Mutations in a minibinder against GTP pyrophosphokinase

The target is GTP pyrophosphokinase, with the sequence: MRDLKKIVFAKFKGKVDRGGSPYIGHLHRVANYAEKIVKGSYLTGFLHDVLEDTDLTADDLYLYGVSNSVINRVSVLTRADGVGYKSYIKKIKKYAKTNNDRIILAVKIADLNDNLNVSRLKVLQSDDFSRLKKYMEARQSLLDTLNFLNSIDEKKMKRD

The starting binder has the sequence: SKPVVDLSDPEIRRILSDLLEEIRKFFAKSSDPEERQLLRTALAIAKRAAEESLSAVPPGSAPAEAIRRLIAQIESLQQ

Backbone model:
Amino acid sequence: MRDLKKIVFAKFKGKVDRGGSPYIGHLHRVANYAEKIVKGSYLTGFLHDVLEDTDLTADDLYLYGVSNSVINRVSVLTRADGVGYKSYIKKIKKYAKTNNDRIILAVKIADLNDNLNVSRLKVLQSDDFSRLKKYMEARQSLLDTLNFLNSIDEKKMKRD
Amino acid sequence: SKPVVDLSDPEIRRILSDLLEEIRKFFAKSSDPEERQLLRTALAIAKRAAEESLSAVPPGSAPAEAIRRLIAQIESLQQ
């Protein structure tokens, strides 16, 4: 685990977000916020862009001690080339429903929340408006799915 | 210098109007102060861009009127 954190820091060295701030800050904010939404989300949140933005592979993550459940979530969170954004969000929701997995939802919601915070941008451009609209729609859809899964868990607890 | 949003362009005004409608829907579904804070900066920056665009178009023009309506929408959402 400590070796993994150092490797991730090295892989993201020099990468910046849309506002020009170090990208590693985005990973920490997503990890922390996701953990507040659903306990156990931190590592999935921290790693959510690793397969997309670095040369690290799922096998590398496994060798560094990352569980298969985290690796699977990160893989689903990685948008494949040619996959439309709506289809990508549907895939995340399907994975969450199929596996009763609230963590993948918490991580994507946290990612969208961080991207919706435009305080780090100097100016907004027209494509920023379209992107924010898309992100707000996706965030609401994911939140609705999370609330649905939470309601199912509450019913199971009451029967026990 | 980076490109600045130019609201004299009617297509850009339409995109902003669509975003403002999505923000209104967000606020209608939630009174959570954290959700409102999340979008407060976006509203402030959009308002600044609209005010700058308004000053760059002829007073009384159709673009000026359209931009003033967007400013009013933003101000309503800031309430």

Every structure and outcome here is a computed prediction, with nothing measured in a laboratory.

1. What happens when the binder's loop residue Val5 is mutated to Tyr? The candidate ranks worse than the parent sequence, meaning the best design so far. Val5 rests against the target's Leu124, Gln125 and Phe129, whereas the mutant cannot be placed reliably, perhaps because the ring is too bulky.

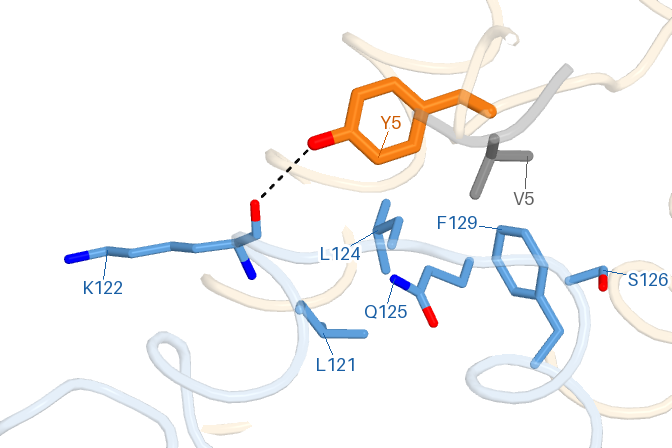
Val5 to Tyr, with the old side chain gray, the new one orange and target residues, including Leu124, Gln125 and Phe129, blue. Dashes in these pictures mark polar contacts in a single prediction; only those that persist from model to model count as bonds in the text.

2. How does Asp18 to His, in the binder's first helix, fare? It gives a predicted loss. Asp18 lies against the target's Lys133, and with His the binding arrangement is uncertain. A negative charge may suit this spot beside a lysine.

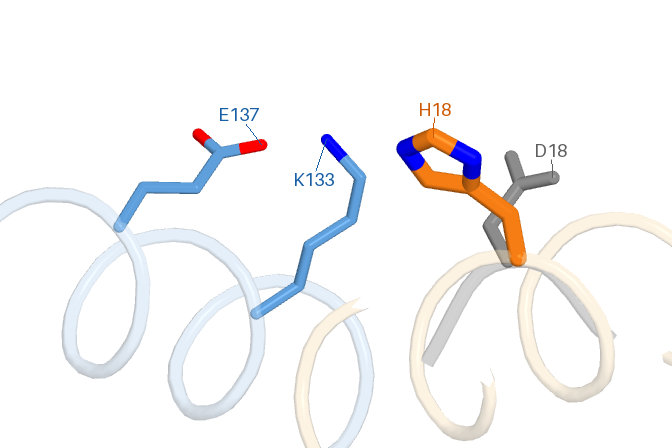
Asp18 to His, overlaid on the parent's pose, near target Lys133 and Glu137.

3. And Asp18 to Pro? The modelled interaction gets weaker, and no dependable complex emerges. Proline removes the charge beside the target's Lys133 and, lacking a backbone amide hydrogen, probably disturbs the helix too.

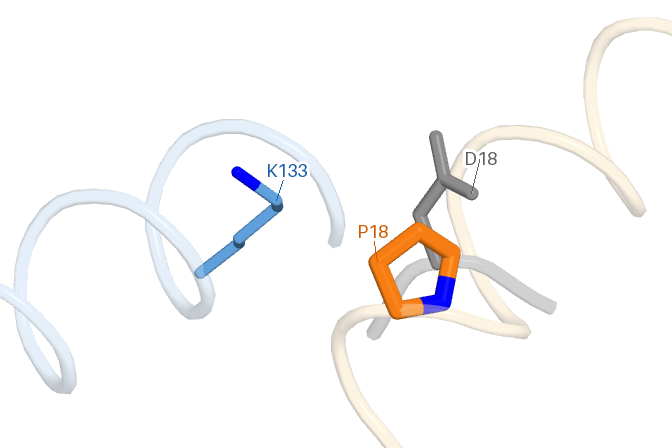
Asp18 to Pro beside target Lys133.

4. What about Asp18 to Thr together with Glu22 to Asp? This pair ranks worse. In the parent sequence both residues touch the target's Lys133, and Glu22 also reaches its Met136 and Glu137. The candidate's placement is unresolved, and neither mutation can be singled out.

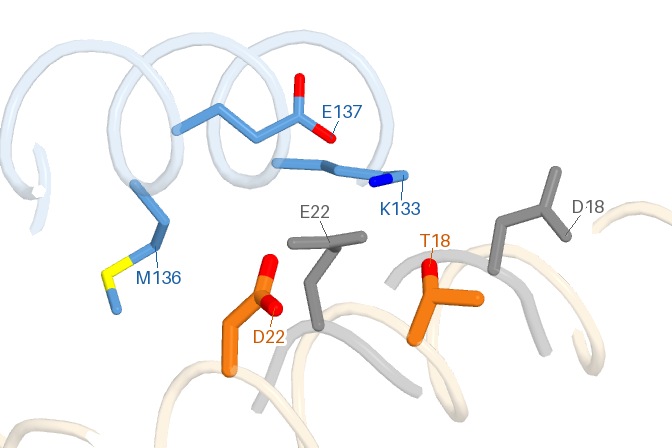
Asp18 to Thr and Glu22 to Asp, with target Lys133, Met136 and Glu137.

5. What does Ala42 to Ile do in the binder's second helix? It brings a large predicted gain and enters the parent sequence. Alanine only grazes the target's Val118, while isoleucine packs against it, probably filling a hydrophobic gap. Elsewhere, binder Lys2 gains a salt bridge to target Asp127 and binder Pro3 a backbone hydrogen bond to target Ser126, although binder Val5 leaves target Gln125.

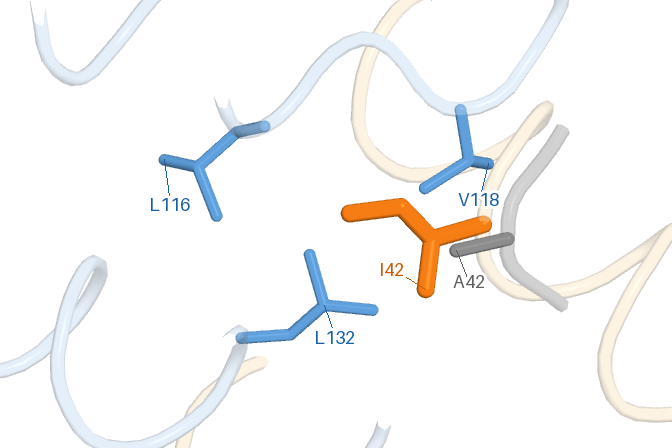
Ala42 to Ile among target Leu116, Val118 and Leu132.

6. How does Ile45 to Lys, a turn further along, compare? The candidate ranks better and becomes the parent sequence. Lysine keeps isoleucine's contacts with the target's Val118 and Leu124, adds Ser119 and hydrogen bonds to the backbone of Leu121. Its long carbon chain seems to preserve packing while its amine reaches a polar partner. The recently gained salt bridge and hydrogen bond at the binder's N-terminus disappear.

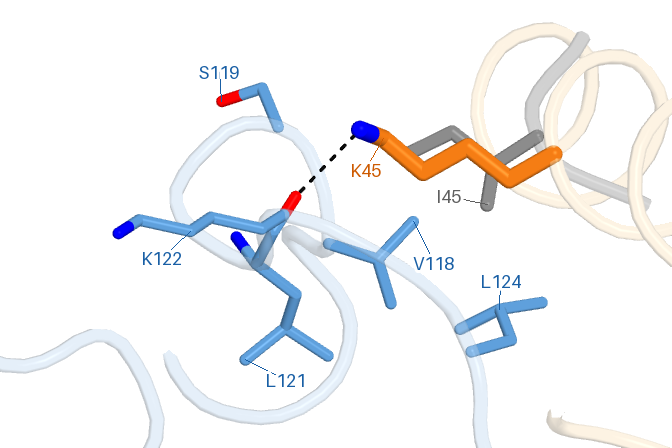
Ile45 to Lys with target Val118, Ser119, Leu121 and Leu124.

7. What follows from reversing a charge with Glu22 to Lys? The ranking stays about the same. Glu22 sits close to the target's like-charged Glu137, whereas lysine forms a salt bridge with it and also touches target Lys133. That neighboring positive charge may offset the benefit.

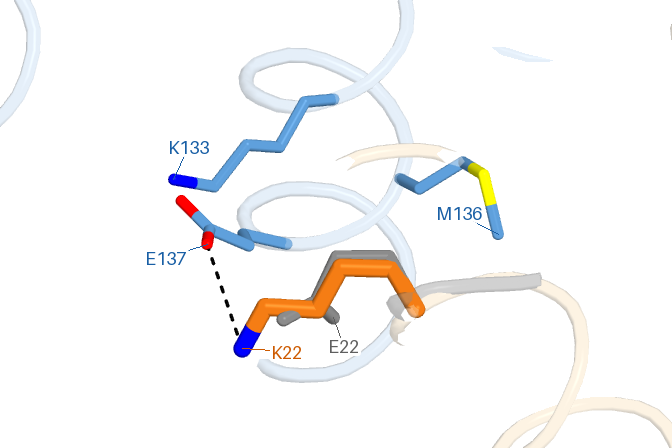
Glu22 to Lys facing target Lys133, Met136 and Glu137.

8. What is the effect of Leu39 to Thr in the second helix? There is little predicted change, and Leu39 stays. Leucine packs against the target's Met136, which the shorter threonine hardly reaches, so this contact appears dispensable.

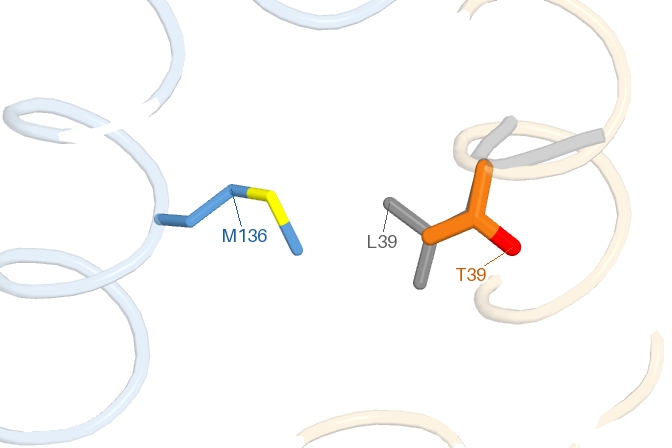
Leu39 to Thr beside target Met136.

9. How do Leu38 to Val and Ile42 to Ser fare together? The modelled interaction gets much weaker. Val38 still touches the target's Asn117 and adds Leu116. Ser42 trades packing against target Val118 and Leu132 for a hydrogen bond to the Leu116 backbone, and binder Glu35 loses its salt bridge to target Arg139. Lost hydrophobic bulk at position 42 is a plausible cause, though it is not tested separately.

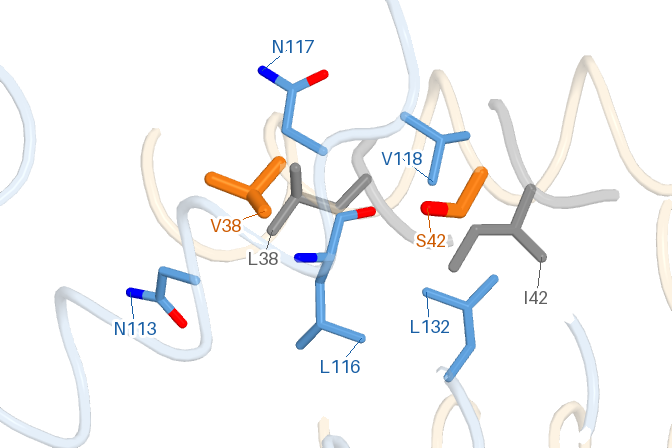
Leu38 to Val and Ile42 to Ser, with target Leu116, Asn117, Val118 and Leu132.

10. What comes of Leu16 to Trp with Ile42 to Phe? The result is a large predicted loss, with no trustworthy bound arrangement. In the parent sequence, Leu16 meets target Phe129 and Ile42 meets target Val118 and Leu132. Either ring, or both, may overfill the space.

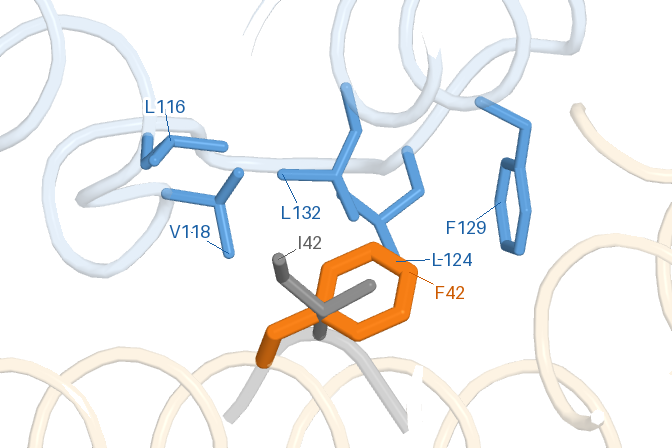
Ile42 to Phe among target Leu116, Val118, Phe129 and Leu132.

11. Where does Thr41 to Asn, in the second helix, rank? It comes out roughly level and is not kept. Threonine lies against the target's Val118 and Ser119, while asparagine only brushes them, suggesting that close packing here matters little.

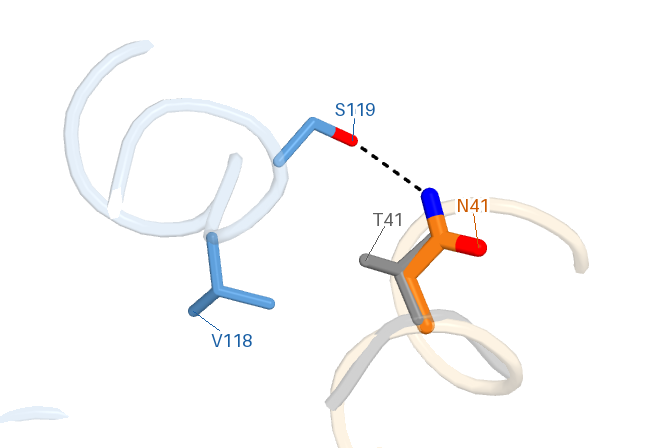
Thr41 to Asn near target Val118 and Ser119.

12. What happens with Ile12 to Asn and Leu19 to Gln, both in the first helix? The candidate ranks far worse. Ile12 covers the target's Ser126 and Phe129, and Leu19 covers its Phe129, Leu132 and Lys133. With the polar amides no convincing complex forms, probably because Phe129 loses hydrophobic partners, though each mutation's share is unknown.

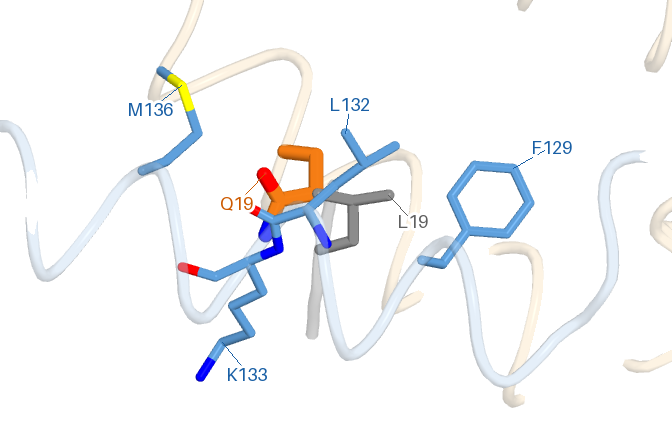
Leu19 to Gln with target Phe129, Leu132, Lys133 and Met136.

13. How about Asp18 to Trp plus Phe26 to Tyr, on the same helix? A predicted loss follows. Trp18 still touches the target's Lys133 but offers no negative charge. Tyr26 keeps phenylalanine's contact with target Met136, reaches Gln140 and adds hydrogen bonding. The earlier position 18 results cast suspicion on losing aspartate, without clearing the tyrosine.

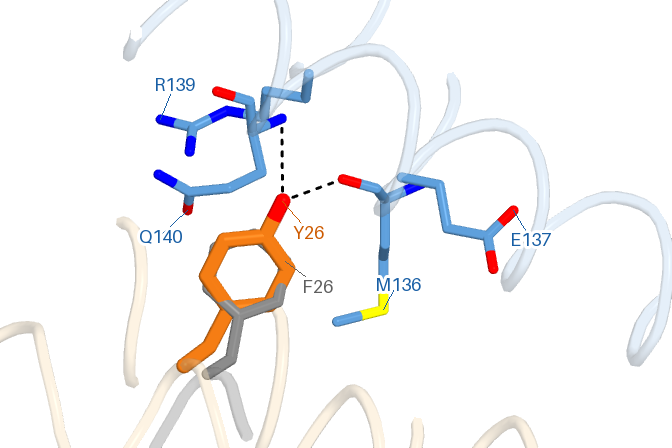
Phe26 to Tyr near target Met136, Arg139 and Gln140.

14. What results from Leu19 to Ile with Glu34 to Leu? The modelled interaction weakens. Ile19 keeps the target's Phe129 and Lys133 but misses Leu132, while Leu34, in the second helix, settles against target Tyr33, which glutamate scarcely reaches. Leucine's shape may fit position 19 better, but the two effects are not separated.

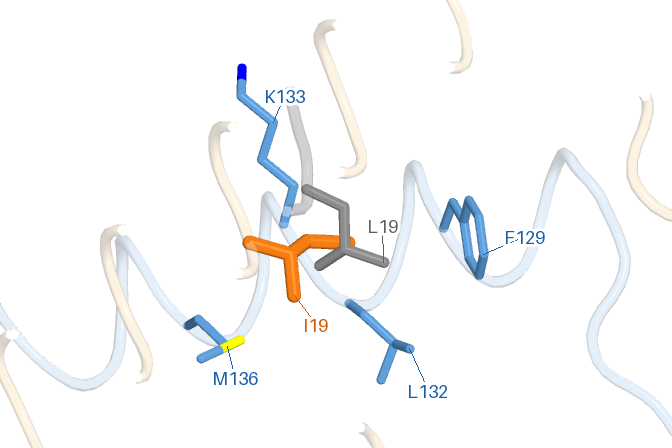
Leu19 to Ile facing target Phe129, Leu132, Lys133 and Met136.

15. What does Leu16 to Trp do alone? It ranks far worse. Like leucine, tryptophan touches the target's Phe129, but binder Ile12 loses that residue and binder Thr41 loses target Val118. The large ring seems to wedge the surfaces apart. This mutation could account for candidate 10 by itself, leaving the effect of Phe42 unknown.

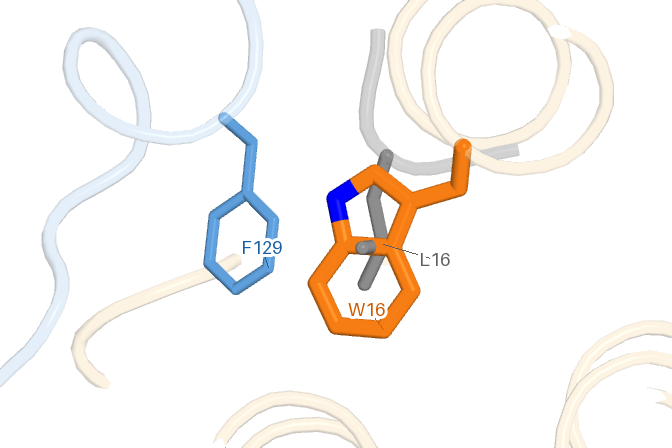
Leu16 to Trp beside target Phe129.

16. How does Glu22 to Ile combine with Lys45 to His? The pair produces a predicted loss. Ile22 removes the like charge near the target's Glu137. His45 hydrogen bonds to the backbone of target Val118 instead of Leu121, and no longer touches Ser119. Histidine's shorter reach may be costly, although Ile22 could also contribute.

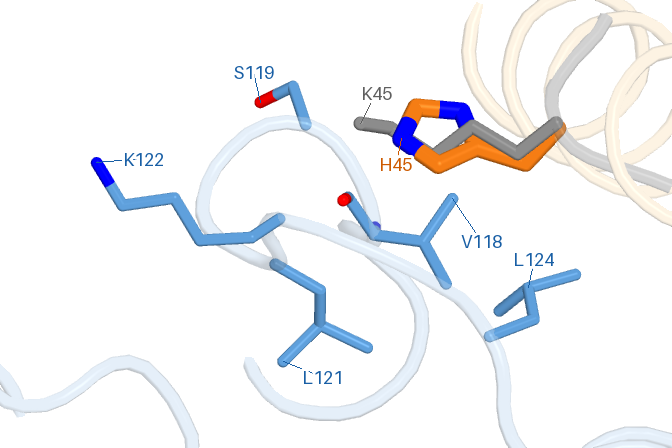
Lys45 to His with target Val118, Ser119, Leu121 and Leu124.

17. What about Glu22 to Asp with Glu35 to Phe? The modelled interaction gets stronger, and both mutations join the parent sequence. Asp22 leaves the target's Met136 and forms a salt bridge with Lys133, while remaining near Glu137. In the second helix, Phe35 gives up the salt bridge to target Arg139 but still lies against it, as aromatic rings often do with arginine. Binder Leu19 also gains target Met136, and binder Phe26 and Lys29 gain target Gln140. Neither mutation earns sole credit, particularly as Asp22 also appears in candidate 4.

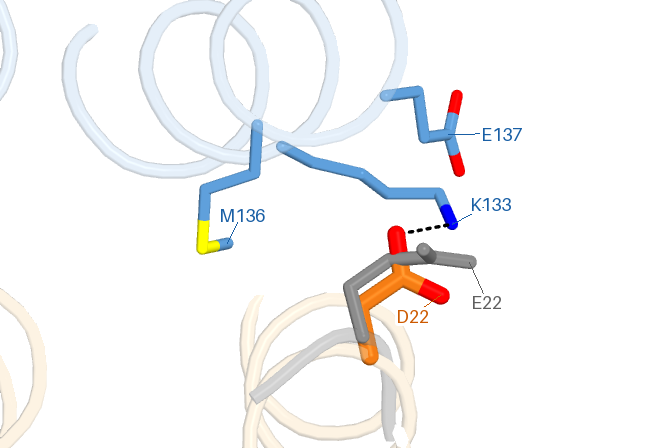
Glu22 to Asp near target Lys133, Met136 and Glu137.

18. How does Leu7 to Phe, in the binder's N-terminal loop, fare? The prediction is essentially unchanged, so Leu7 remains. Phenylalanine packs against the target's Phe129, which leucine only skims, but binder Ile12 loses target Ser126 and Phe129. One contact may simply be replacing others.

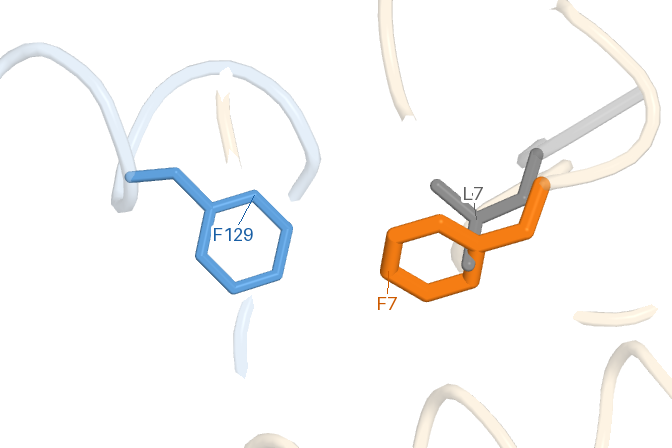
Leu7 to Phe beside target Phe129.

The best design overall is candidate 17, which carries Glu22 to Asp, Glu35 to Phe, Ala42 to Ile and Ile45 to Lys. It ranks far better than the start, and its interface is predicted with confidence.

Its sequence is: SKPVVDLSDPEIRRILSDLLEDIRKFFAKSSDPEFRQLLRTILAKAKRAAEESLSAVPPGSAPAEAIRRLIAQIESLQQ

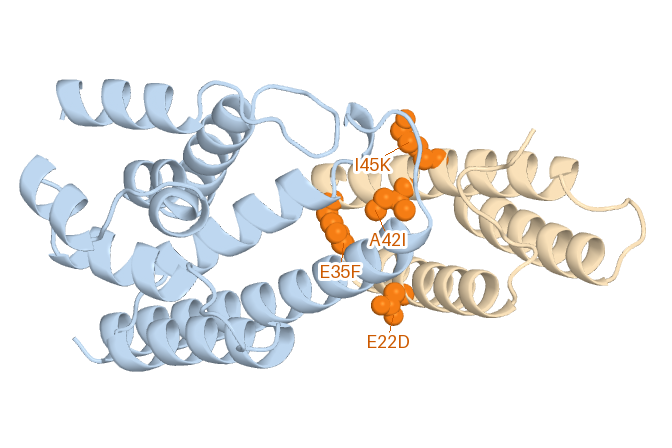
The final complex, with the target pale blue, the binder pale orange and side chains that differ from the start as orange spheres.

Against this target, the predictions favor medium-sized aliphatic side chains at the heart of the interface: binder Ile42 against target Val118 and Leu132, and binder Ile12, Leu16 and Leu19 around target Phe129. At binder position 45 they favor lysine, long enough both to pack and to reach the target's Leu121 backbone. They also favor aspartate at position 18 beside target Lys133 and, as a pair, binder Asp22 and Phe35 facing target Lys133 and Arg139. Binder positions 7, 39 and 41 tolerate the substitutions tried.

The predictions disfavor tyrosine at binder position 5, tryptophan at 16, histidine or proline at 18 and a side chain as small as alanine at 42. Polar residues at 12, 19 and 42 also look risky, though that evidence comes from paired mutations. An added hydrogen bond or salt bridge does not ensure a predicted gain, especially when hydrophobic packing is given up for it.